This site on RelA, the bacterial bifunctional (p)ppGpp synthase/hydrolase, mixes oily and aromatic side chains with lysines and glutamates on a mostly helical surface. A binder has to cover the greasy parts without stranding the charges among them.

The target sequence is MGKDLRVIFVKLADRIHNLQTLHYHPEANKREKIALETMKIYVPIAKRLGLYQYQVALENACFKILYPEEFERII

The starting antibody Fv is VH: EVKLVESGGGLVKLGGSLKLSCAASGFTFSNYAMSWVRQTPEKRLELVAAISSSGSSTYYPDTVKGLFTISRDNAKNTLYLQMSRLKSEDTALYYCTRDPFSRYIIYIMDYWGQGTSVTVSS VL: DIVLTQSTSSLSASLGDRVTITCRASQDIRIFLSWYQQRPDGTVKLLIYYADVLESGVPSRFSGSGSGTDYSLTITNLEQEDIATYFCQQMRPRSPPTFGGGTKLEIK

Predicted structure:
Amino acid sequence: MGKDLRVIFVKLADRIHNLQTLHYHPEANKREKIALETMKIYVPIAKRLGLYQYQVALENACFKILYPEEFERII
Amino acid sequence: EVKLVESGGGLVKLGGSLKLSCAASGFTFSNYAMSWVRQTPEKRLELVAAISSSGSSTYYPDTVKGLFTISRDNAKNTLYLQMSRLKSEDTALYYCTRDPFSRYIIYIMDYWGQGTSVTVSS
Amino acid sequence: DIVLTQSTSSLSASLGDRVTITCRASQDIRIFLSWYQQRPDGTVKLLIYYADVLESGVPSRFSGSGSGTDYSLTITNLEQEDIATYFCQQMRPRSPPTFGGGTKLEIK
């Protein structure tokens, strides 16, 4: 776990970047799959490690993809 | 350890009012959307209110819109449900629930309190 | 509103069994479905969200599946602590969230 912690931070940062560039994906099914994978894998990791800023960034990006109309109404 | 403790239930007459509270601990309350879910005597579950982490957005089903008001005090880590003009069909066990997503209401209830009982009598 | 129907209201099974609880939606809810366990003492736990995502701390003998209108919760290697009522709940965007009627699981 100690030596793998650096790998985990890199994976979290890469996922956040991937979510931020998802508008380049034309297919809604692909965007939804990435968001669901993020909710299933990356958010729980961020929660377990207490990485609140990563957790919020991941959740916000997923909310925008999964609930686009709700996201626009809240802003 | 996430804890949600409801209080304020009891016996109330038709047309009366009641304010429920939910004390939250074990997590940063201000980061989470919250809701109230009730269970009727017939054991049916119904969402009756939800609120975003800041309190800026709320949801009510038509059955209680204009009658119930959800609110929160993030400084006190407390969620509230103000109920007005109570009817017999409002008799239920009222649960406080947490939405696992930060800030937004997405209607997933990852932690539930023990519930507080409300009985509306004539 | 989207109606969720759990066609089996009560189910009896033996320890170690595999059981499947079903939930049918009146409209396509895509993957926006959760499963909850309510124990006899009234405590409620989230088991599954987004149809098949296992909540943290939930034993791997629980699993969810389904798409569109047909969903199921499967419990393998049934244990005494699994005596509970199981509810499905949909949270499809732009629709009022609704719960199924519940399926009570008993150990014979």

All structures and binding effects here are computed, not observed. Numbering runs sequentially along each chain, with VH and VL marking the antibody's residues. Each variant is compared with the template, the best design up to that point.

## VL 50 and 53

VL Tyr50 packs against target Leu36 and Leu66 and hydrogen-bonds to Tyr67, while VL Val53 rests on target Lys40. Is the antibody a worse binder after VL Tyr50Glu/Val53Ile?

Yes, it is predicted to bind far worse, and the starting design remains the template. No reliable complex emerges. Trading an aromatic ring for a charge beside leucines is the likelier cause, though the swaps are not separated.

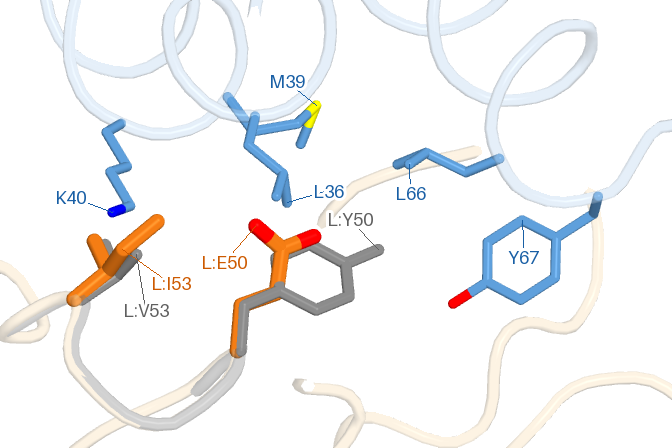
VL Tyr50Glu/Val53Ile is laid onto the template's pose near target Leu36, Lys40, Leu66 and Tyr67, with old side chains gray, new ones orange and target residues blue. These views use one predicted model apiece and draw its polar contacts as dashes; a bond that most other predictions lack is treated as absent in the text.

## VH 102 and VL 53

The backbone of VH Ser102 hydrogen-bonds to target Glu59, and VL Val53 lies against target Lys40. Is VH Ser102Tyr with VL Val53Met an upgrade or a downgrade?

Neither; it is a predicted sideways move, and the template stays. The tyrosine loses the bond and only grazes target Tyr52, Glu59 and Asn60. The methionine still covers Lys40, and VH Phe101 now packs against Glu59, perhaps offsetting the loss.

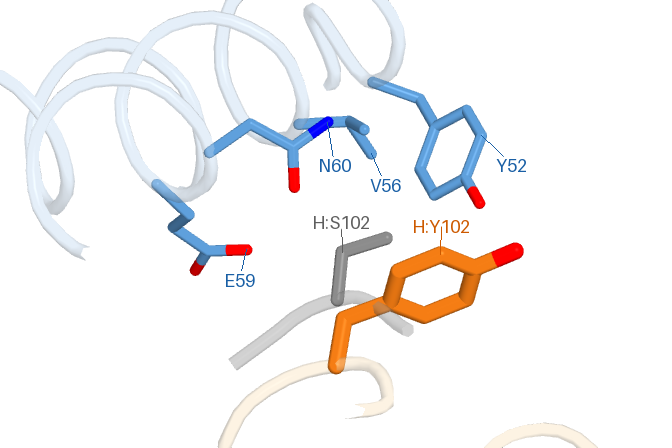
VH Ser102Tyr is shown with target Tyr52, Val56, Glu59 and Asn60.

## VH 100 and VL 93

VH Pro100 brushes target Lys47 and Glu59, and VL Pro93 sits against target Tyr67. Would the antibody bind better or worse after VH Pro100Val with VL Pro93Thr?

Better, by prediction, so this variant becomes the template. The valine remains peripheral, while the threonine packs against both Tyr67 and target Glu70. VH Phe101 gains contact with Glu59, though VH Arg103 loses its hydrogen bond to target Asn60. Removing prolines may let the loops settle more comfortably, but neither swap can be credited alone.

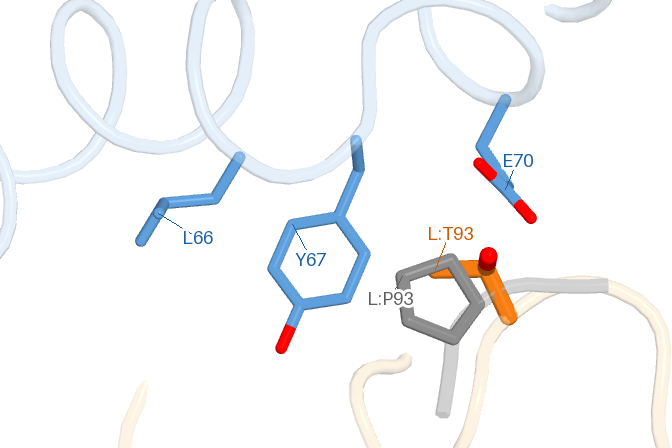
VL Pro93Thr is shown with target Leu66, Tyr67 and Glu70.

## VH 104 and 106

VH Tyr104 packs against target Asn60, Phe63 and Ile74, and VH Ile106 against target Phe63 and Tyr67. Is VH Tyr104His/Ile106Asn affinity-enhancing, affinity-reducing or affinity-neutral?

Affinity-neutral in the model, and neither swap is kept. The histidine hydrogen-bonds to Asn60 and stays on Phe63, but the asparagine makes only glancing contact. The pose shifts, costing VL Tyr50 its bond to Tyr67 while bringing VH Ser57 onto Ile74. Gains and losses seem to cancel.

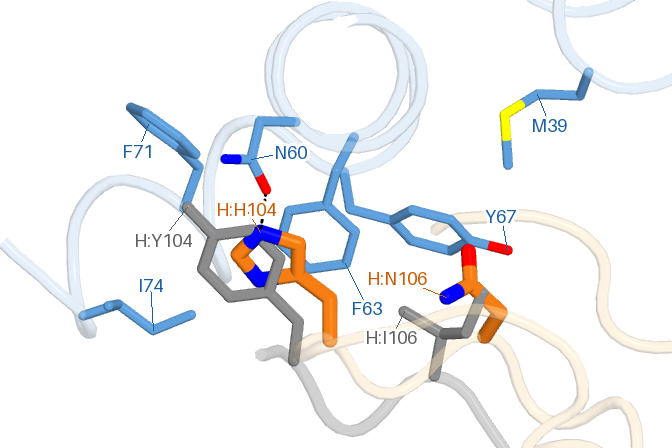
VH Tyr104His/Ile106Asn is shown with target Asn60, Phe63, Tyr67 and Ile74.

## VH 100 and 101

VH Val100 skims target Lys47, Gln55 and Glu59, while VH Phe101 lies against target Met39, Glu59 and Phe63. After VH Val100Leu/Phe101Lys, does the antibody bind more or less avidly?

Much less avidly, the model suggests, and the template stands. No dependable pose is found. Lysine could in principle pair with Glu59, but it probably cannot replace a ring against Met39 and Phe63. The leucine's share is unknown.

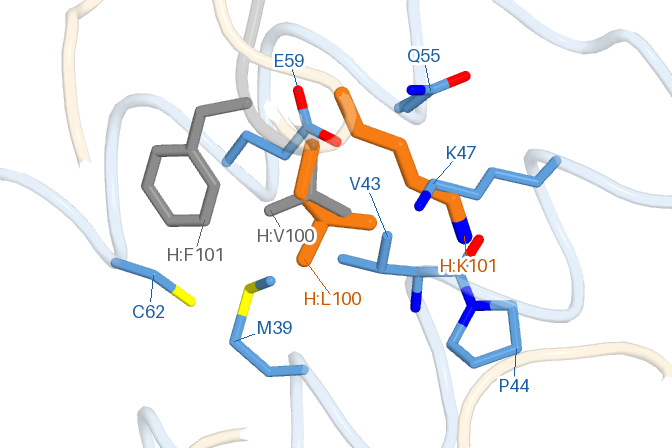
VH Val100Leu/Phe101Lys is laid onto the template's pose near target Met39, Lys47, Gln55 and Glu59.

## VH 102 and 110

VH Ser102 hydrogen-bonds to target Glu59 through backbone and side chain, and VH Asp110 forms a salt bridge with target Lys47. In the model, does VH Ser102Arg/Asp110His tighten or loosen the complex?

It loosens the modelled complex, so the variant is dropped. The arginine lies against target Tyr52 and Val56 instead of pairing with Glu59, and the histidine hardly reaches Lys47. Losing both polar anchors plausibly outweighs the new packing.

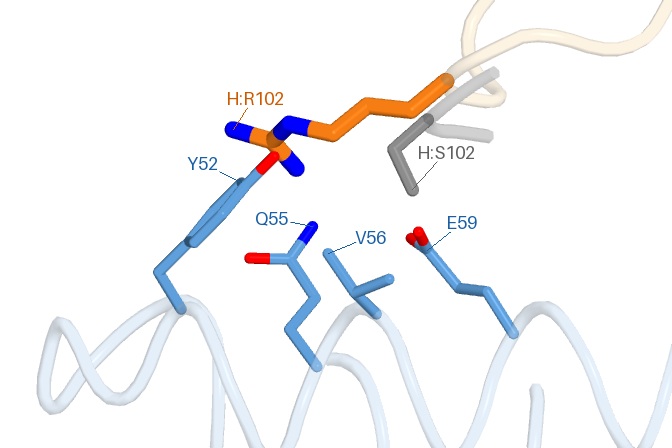
VH Ser102Arg is shown with target Tyr52, Gln55, Val56 and Glu59.

## VH 100 and 104

VH Val100 is only lightly in touch with the target, whereas VH Tyr104 covers target Asn60, Phe63 and Ile74. Is the antibody a worse binder after VH Val100Ile/Tyr104Trp?

No, it is expected to bind about the same, and the template is unchanged. The tryptophan keeps those contacts, reaches target Phe71 and hydrogen-bonds to Asn60, while the isoleucine's backbone bonds to target Lys47. However, VH Phe101 slips off Phe63, which may explain why the extra contacts bring no gain.

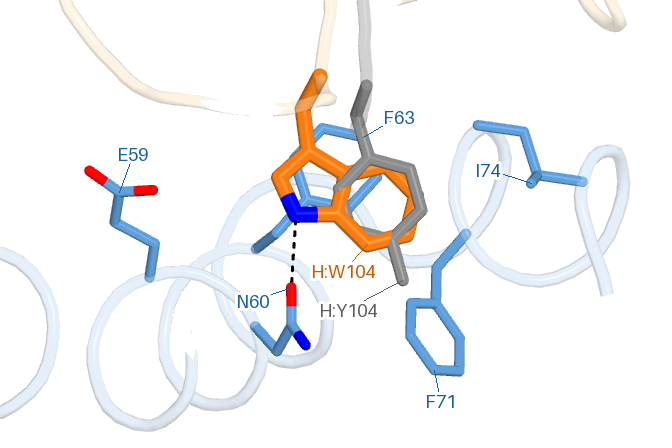
VH Tyr104Trp is shown with target Asn60, Phe63, Phe71 and Ile74.

## VL 50 and 52

VL Tyr50 nestles against target Leu36, Met39, Leu66 and Tyr67, hydrogen-bonding to the last, and VL Asp52 pairs with target Lys40. Is VL Tyr50Glu/Asp52Tyr an upgrade or a downgrade?

A large predicted downgrade, which is discarded. The model cannot place the antibody with confidence. Glutamate at VL 50 has now fared badly with different partners, suggesting that this oily patch resists it, although removing the salt bridge could also contribute.

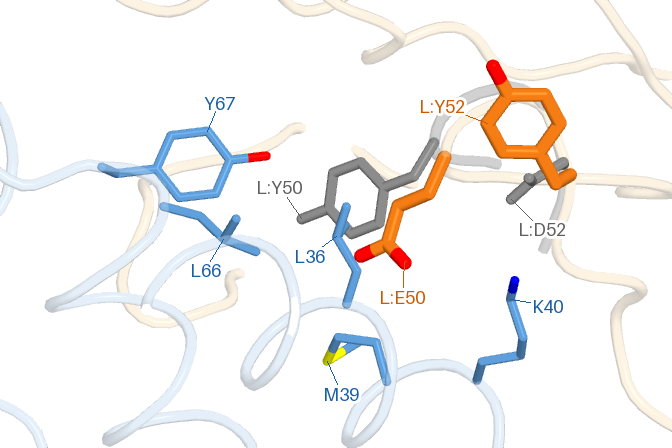
VL Tyr50Glu/Asp52Tyr is laid onto the template's pose near target Leu36, Met39, Lys40, Leu66 and Tyr67.

## VH 31 and VL 94

VH Asn31 has no consistent target contact in this template, and VL Arg94 packs and forms a salt bridge with target Glu69. Would the antibody bind better or worse after VH Asn31Asp with VL Arg94Gly?

Neither; predicted binding is similar, and the template stays. The aspartate grazes target Tyr52, and the glycine grazes Glu69 and Glu70. VL Thr93 gains a hydrogen bond to Glu70, while VH Ser102 loses its backbone bond to target Glu59. The arginine's salt bridge appears dispensable.

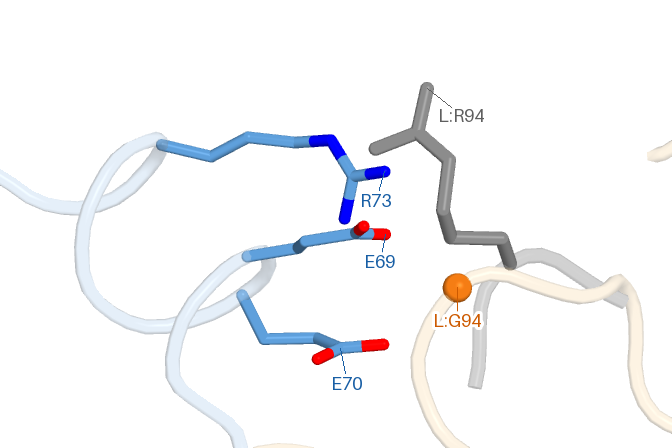
VL Arg94Gly is shown with target Glu69, Glu70 and Arg73.

## Charges at VL 50 and 52

VL Tyr50 still fills the patch around target Leu36, Met39, Leu66 and Tyr67, and VL Asp52 bridges to target Lys40. Does VL Tyr50Lys/Asp52Glu enhance affinity, reduce it or leave it alone?

It sharply reduces predicted affinity and is not adopted. No trustworthy pose results. Since VL 52 stays acidic, suspicion falls on losing the tyrosine; a positive charge seems no better a substitute than a negative one.

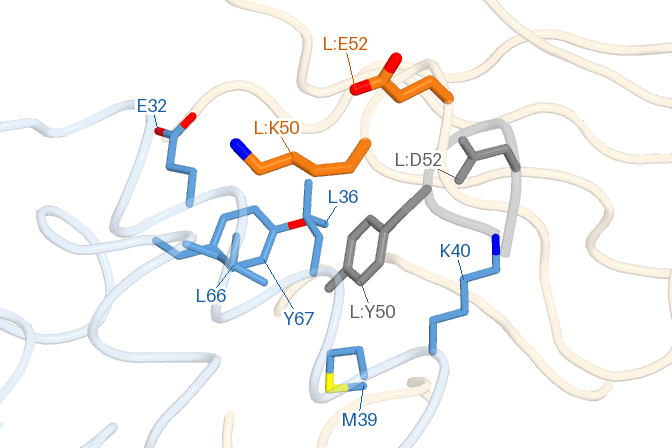
VL Tyr50Lys/Asp52Glu is shown with target Leu36, Met39, Lys40, Leu66 and Tyr67.

## VH 110 and VL 91

VH Asp110 pairs with target Lys47, and VL Met91 makes no lasting target contact. After VH Asp110Glu with VL Met91Gln, does the antibody bind more or less avidly?

More avidly, according to the prediction, and both swaps enter the template. The glutamate preserves the salt bridge, and the glutamine just reaches target Tyr67. VL Tyr50 gains packing against target Lys40, while VH Tyr104 eases off target Asn60. The longer acid may meet Lys47 more comfortably, but the contacts do not clearly explain the gain.

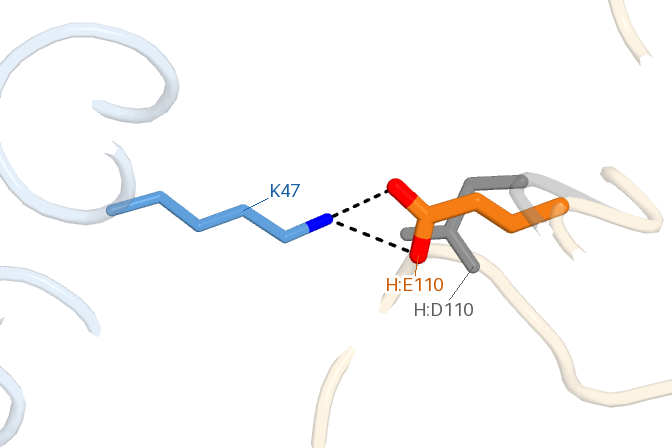
VH Asp110Glu is shown with target Lys47.

## VH 57 and 101

VH Ser57 brushes target Ile74, and VH Phe101 packs against target Met39, Glu59 and Phe63. Does VH Ser57Val/Phe101Glu tighten or loosen the modelled complex?

It loosens the modelled complex greatly, and the template stands. No convincing arrangement is found. An acid at VH 101 would face both oily side chains and the like charge of Glu59, making it the more plausible culprit.

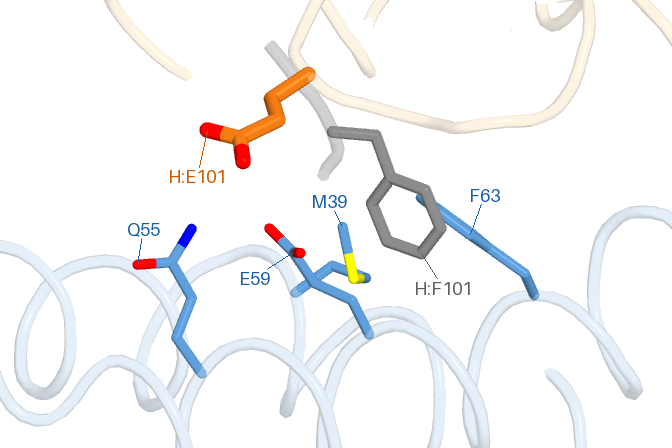
VH Phe101Glu is shown with target Met39, Gln55, Glu59 and Phe63.

## VH 101 and VL 94

VH Phe101 spans target Met39, Glu59 and Phe63, while VL Arg94 now packs against target Glu69 and bonds to it through its backbone. Is the antibody a worse binder after VH Phe101Leu with VL Arg94Asn?

Yes, it is predicted to bind worse, so neither swap is kept. The leucine keeps the phenylalanine's partners, but the asparagine scarcely meets Glu69. Because the arginine seemed dispensable earlier, leucine may fill the space less well than a flat ring, though this pairing cannot prove it.

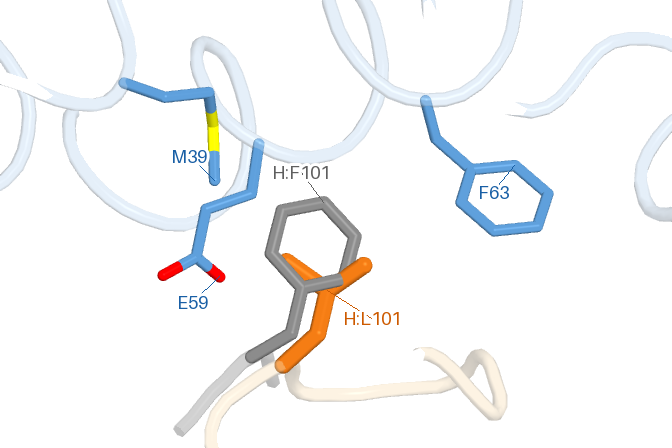
VH Phe101Leu is shown with target Met39, Glu59 and Phe63.

## VH 107 and VL 93

VH Tyr107 skims target Glu70 and Arg73, and VL Thr93 rests on target Tyr67. Is VH Tyr107Trp with VL Thr93Val an upgrade or a downgrade?

A predicted downgrade, leaving the template as it is. The tryptophan finds no steady partner, and the valine packs against target Phe63 and Glu70 in a shifted pose. VH Phe101 comes away from target Met39 and Glu59, which may be the real cost. Either the added bulk or the missing hydroxyl could drive the shift.

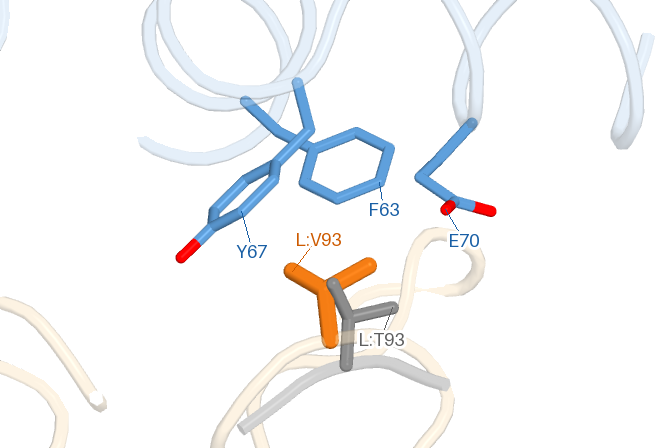
VL Thr93Val is shown near target Phe63, Tyr67 and Glu70, with the template laid onto the new pose.

## VH 101 and 106

VH Phe101 covers target Met39, Glu59 and Phe63, and VH Ile106 packs against Phe63 and Tyr67. Would the antibody bind better or worse after VH Phe101Glu/Ile106Arg?

Worse, the model indicates, and the variant is set aside. The pose moves, leaving the glutamate barely in reach of target Tyr52 and Val56 and the arginine without stable contact. VH Ser102 also loses its bonds to Glu59. Charged side chains seem poor cover for this hydrophobic surface.

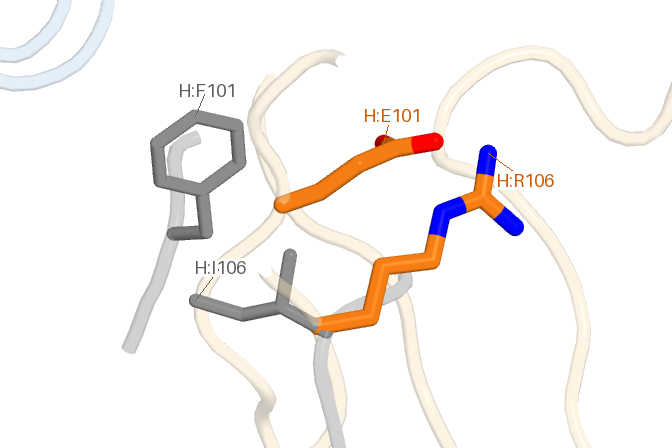
VH Phe101Glu/Ile106Arg is shown with the template laid onto the new pose and no target residue near enough to draw.

## VL 30 and 50

VL Arg30 forms a salt bridge with target Glu32, and VL Tyr50 packs against target Leu36, Met39 and Lys40 while bonding to Tyr67. Is VL Arg30Gly/Tyr50His affinity-enhancing, affinity-reducing or affinity-neutral?

Affinity-reducing, as computed, so the template stays. The histidine keeps Met39 and the Tyr67 bond but gives up Leu36 and Lys40. The glycine makes no steady contact, and VL Asp52 loses its bridge to Lys40. Both the smaller ring and the lost ion pairs may matter.

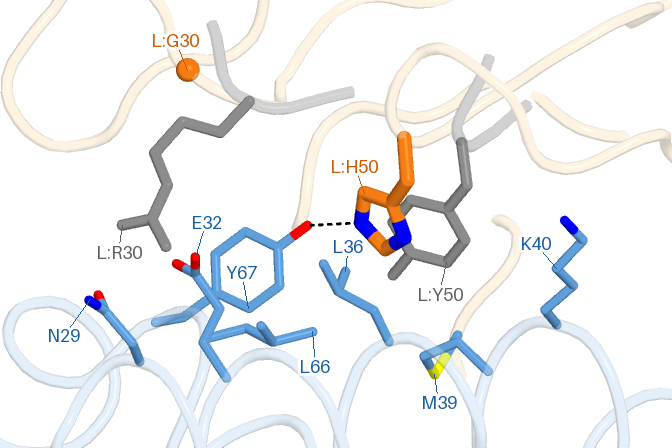
VL Arg30Gly/Tyr50His is shown with target Glu32, Leu36, Met39, Lys40 and Tyr67.

## VL 53 and 94

VL Val53 lies against target Lys40, and VL Arg94 holds target Glu69 by packing and a backbone hydrogen bond. After VL Val53Thr/Arg94Gly, does the antibody bind more or less avidly?

More avidly, by prediction, and this becomes the template. The threonine stays on Lys40, the glycine's backbone bonds to target Glu70, and VL Thr93 gains hydrogen bonds to Glu70 and the backbone of Glu69. Glycine may let the loop draw closer. However, the same swap gave no net gain earlier, so its partner or the changed template may matter too.

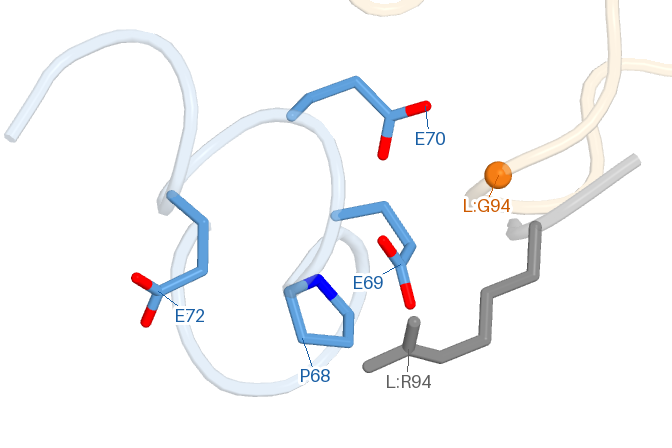
VL Arg94Gly is shown with target Pro68, Glu69, Glu70 and Glu72.

## What the target wants

The best design overall is VH: EVKLVESGGGLVKLGGSLKLSCAASGFTFSNYAMSWVRQTPEKRLELVAAISSSGSSTYYPDTVKGLFTISRDNAKNTLYLQMSRLKSEDTALYYCTRDVFSRYIIYIMEYWGQGTSVTVSS VL: DIVLTQSTSSLSASLGDRVTITCRASQDIRIFLSWYQQRPDGTVKLLIYYADTLESGVPSRFSGSGSGTDYSLTITNLEQEDIATYFCQQQRTGSPPTFGGGTKLEIK

It carries VH Pro100Val/Asp110Glu and VL Val53Thr/Met91Gln/Pro93Thr/Arg94Gly, and is predicted to bind far better than the start, with a confidently modelled interface.

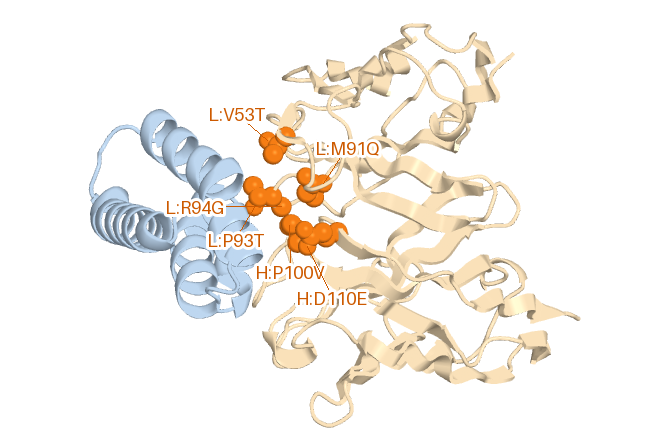
The whole final complex shows the target in pale blue, the antibody in pale orange and the changed side chains as orange spheres.

The predictions favor an aromatic core: VH Phe101 against target Met39, Glu59 and Phe63, and VL Tyr50 against target Leu36, Met39 and Lys40, bonded to Tyr67. VH Tyr104 and Ile106 extend the cover over Phe63, with histidine or tryptophan apparently tolerated at VH 104.

Around that core, they favor acids at VH 110 and VL 52 facing target Lys47 and Lys40, a small hydrogen-bonding residue at VH 102 for target Glu59, and threonine followed by glycine at VL 93 and 94 beside target Glu69 and Glu70.

They argue against charges at VH 101 or VL 50, and more tentatively against smaller side chains there or giving up the salt bridges to the target's lysines. Because every swap came paired with another, these preferences remain inferences.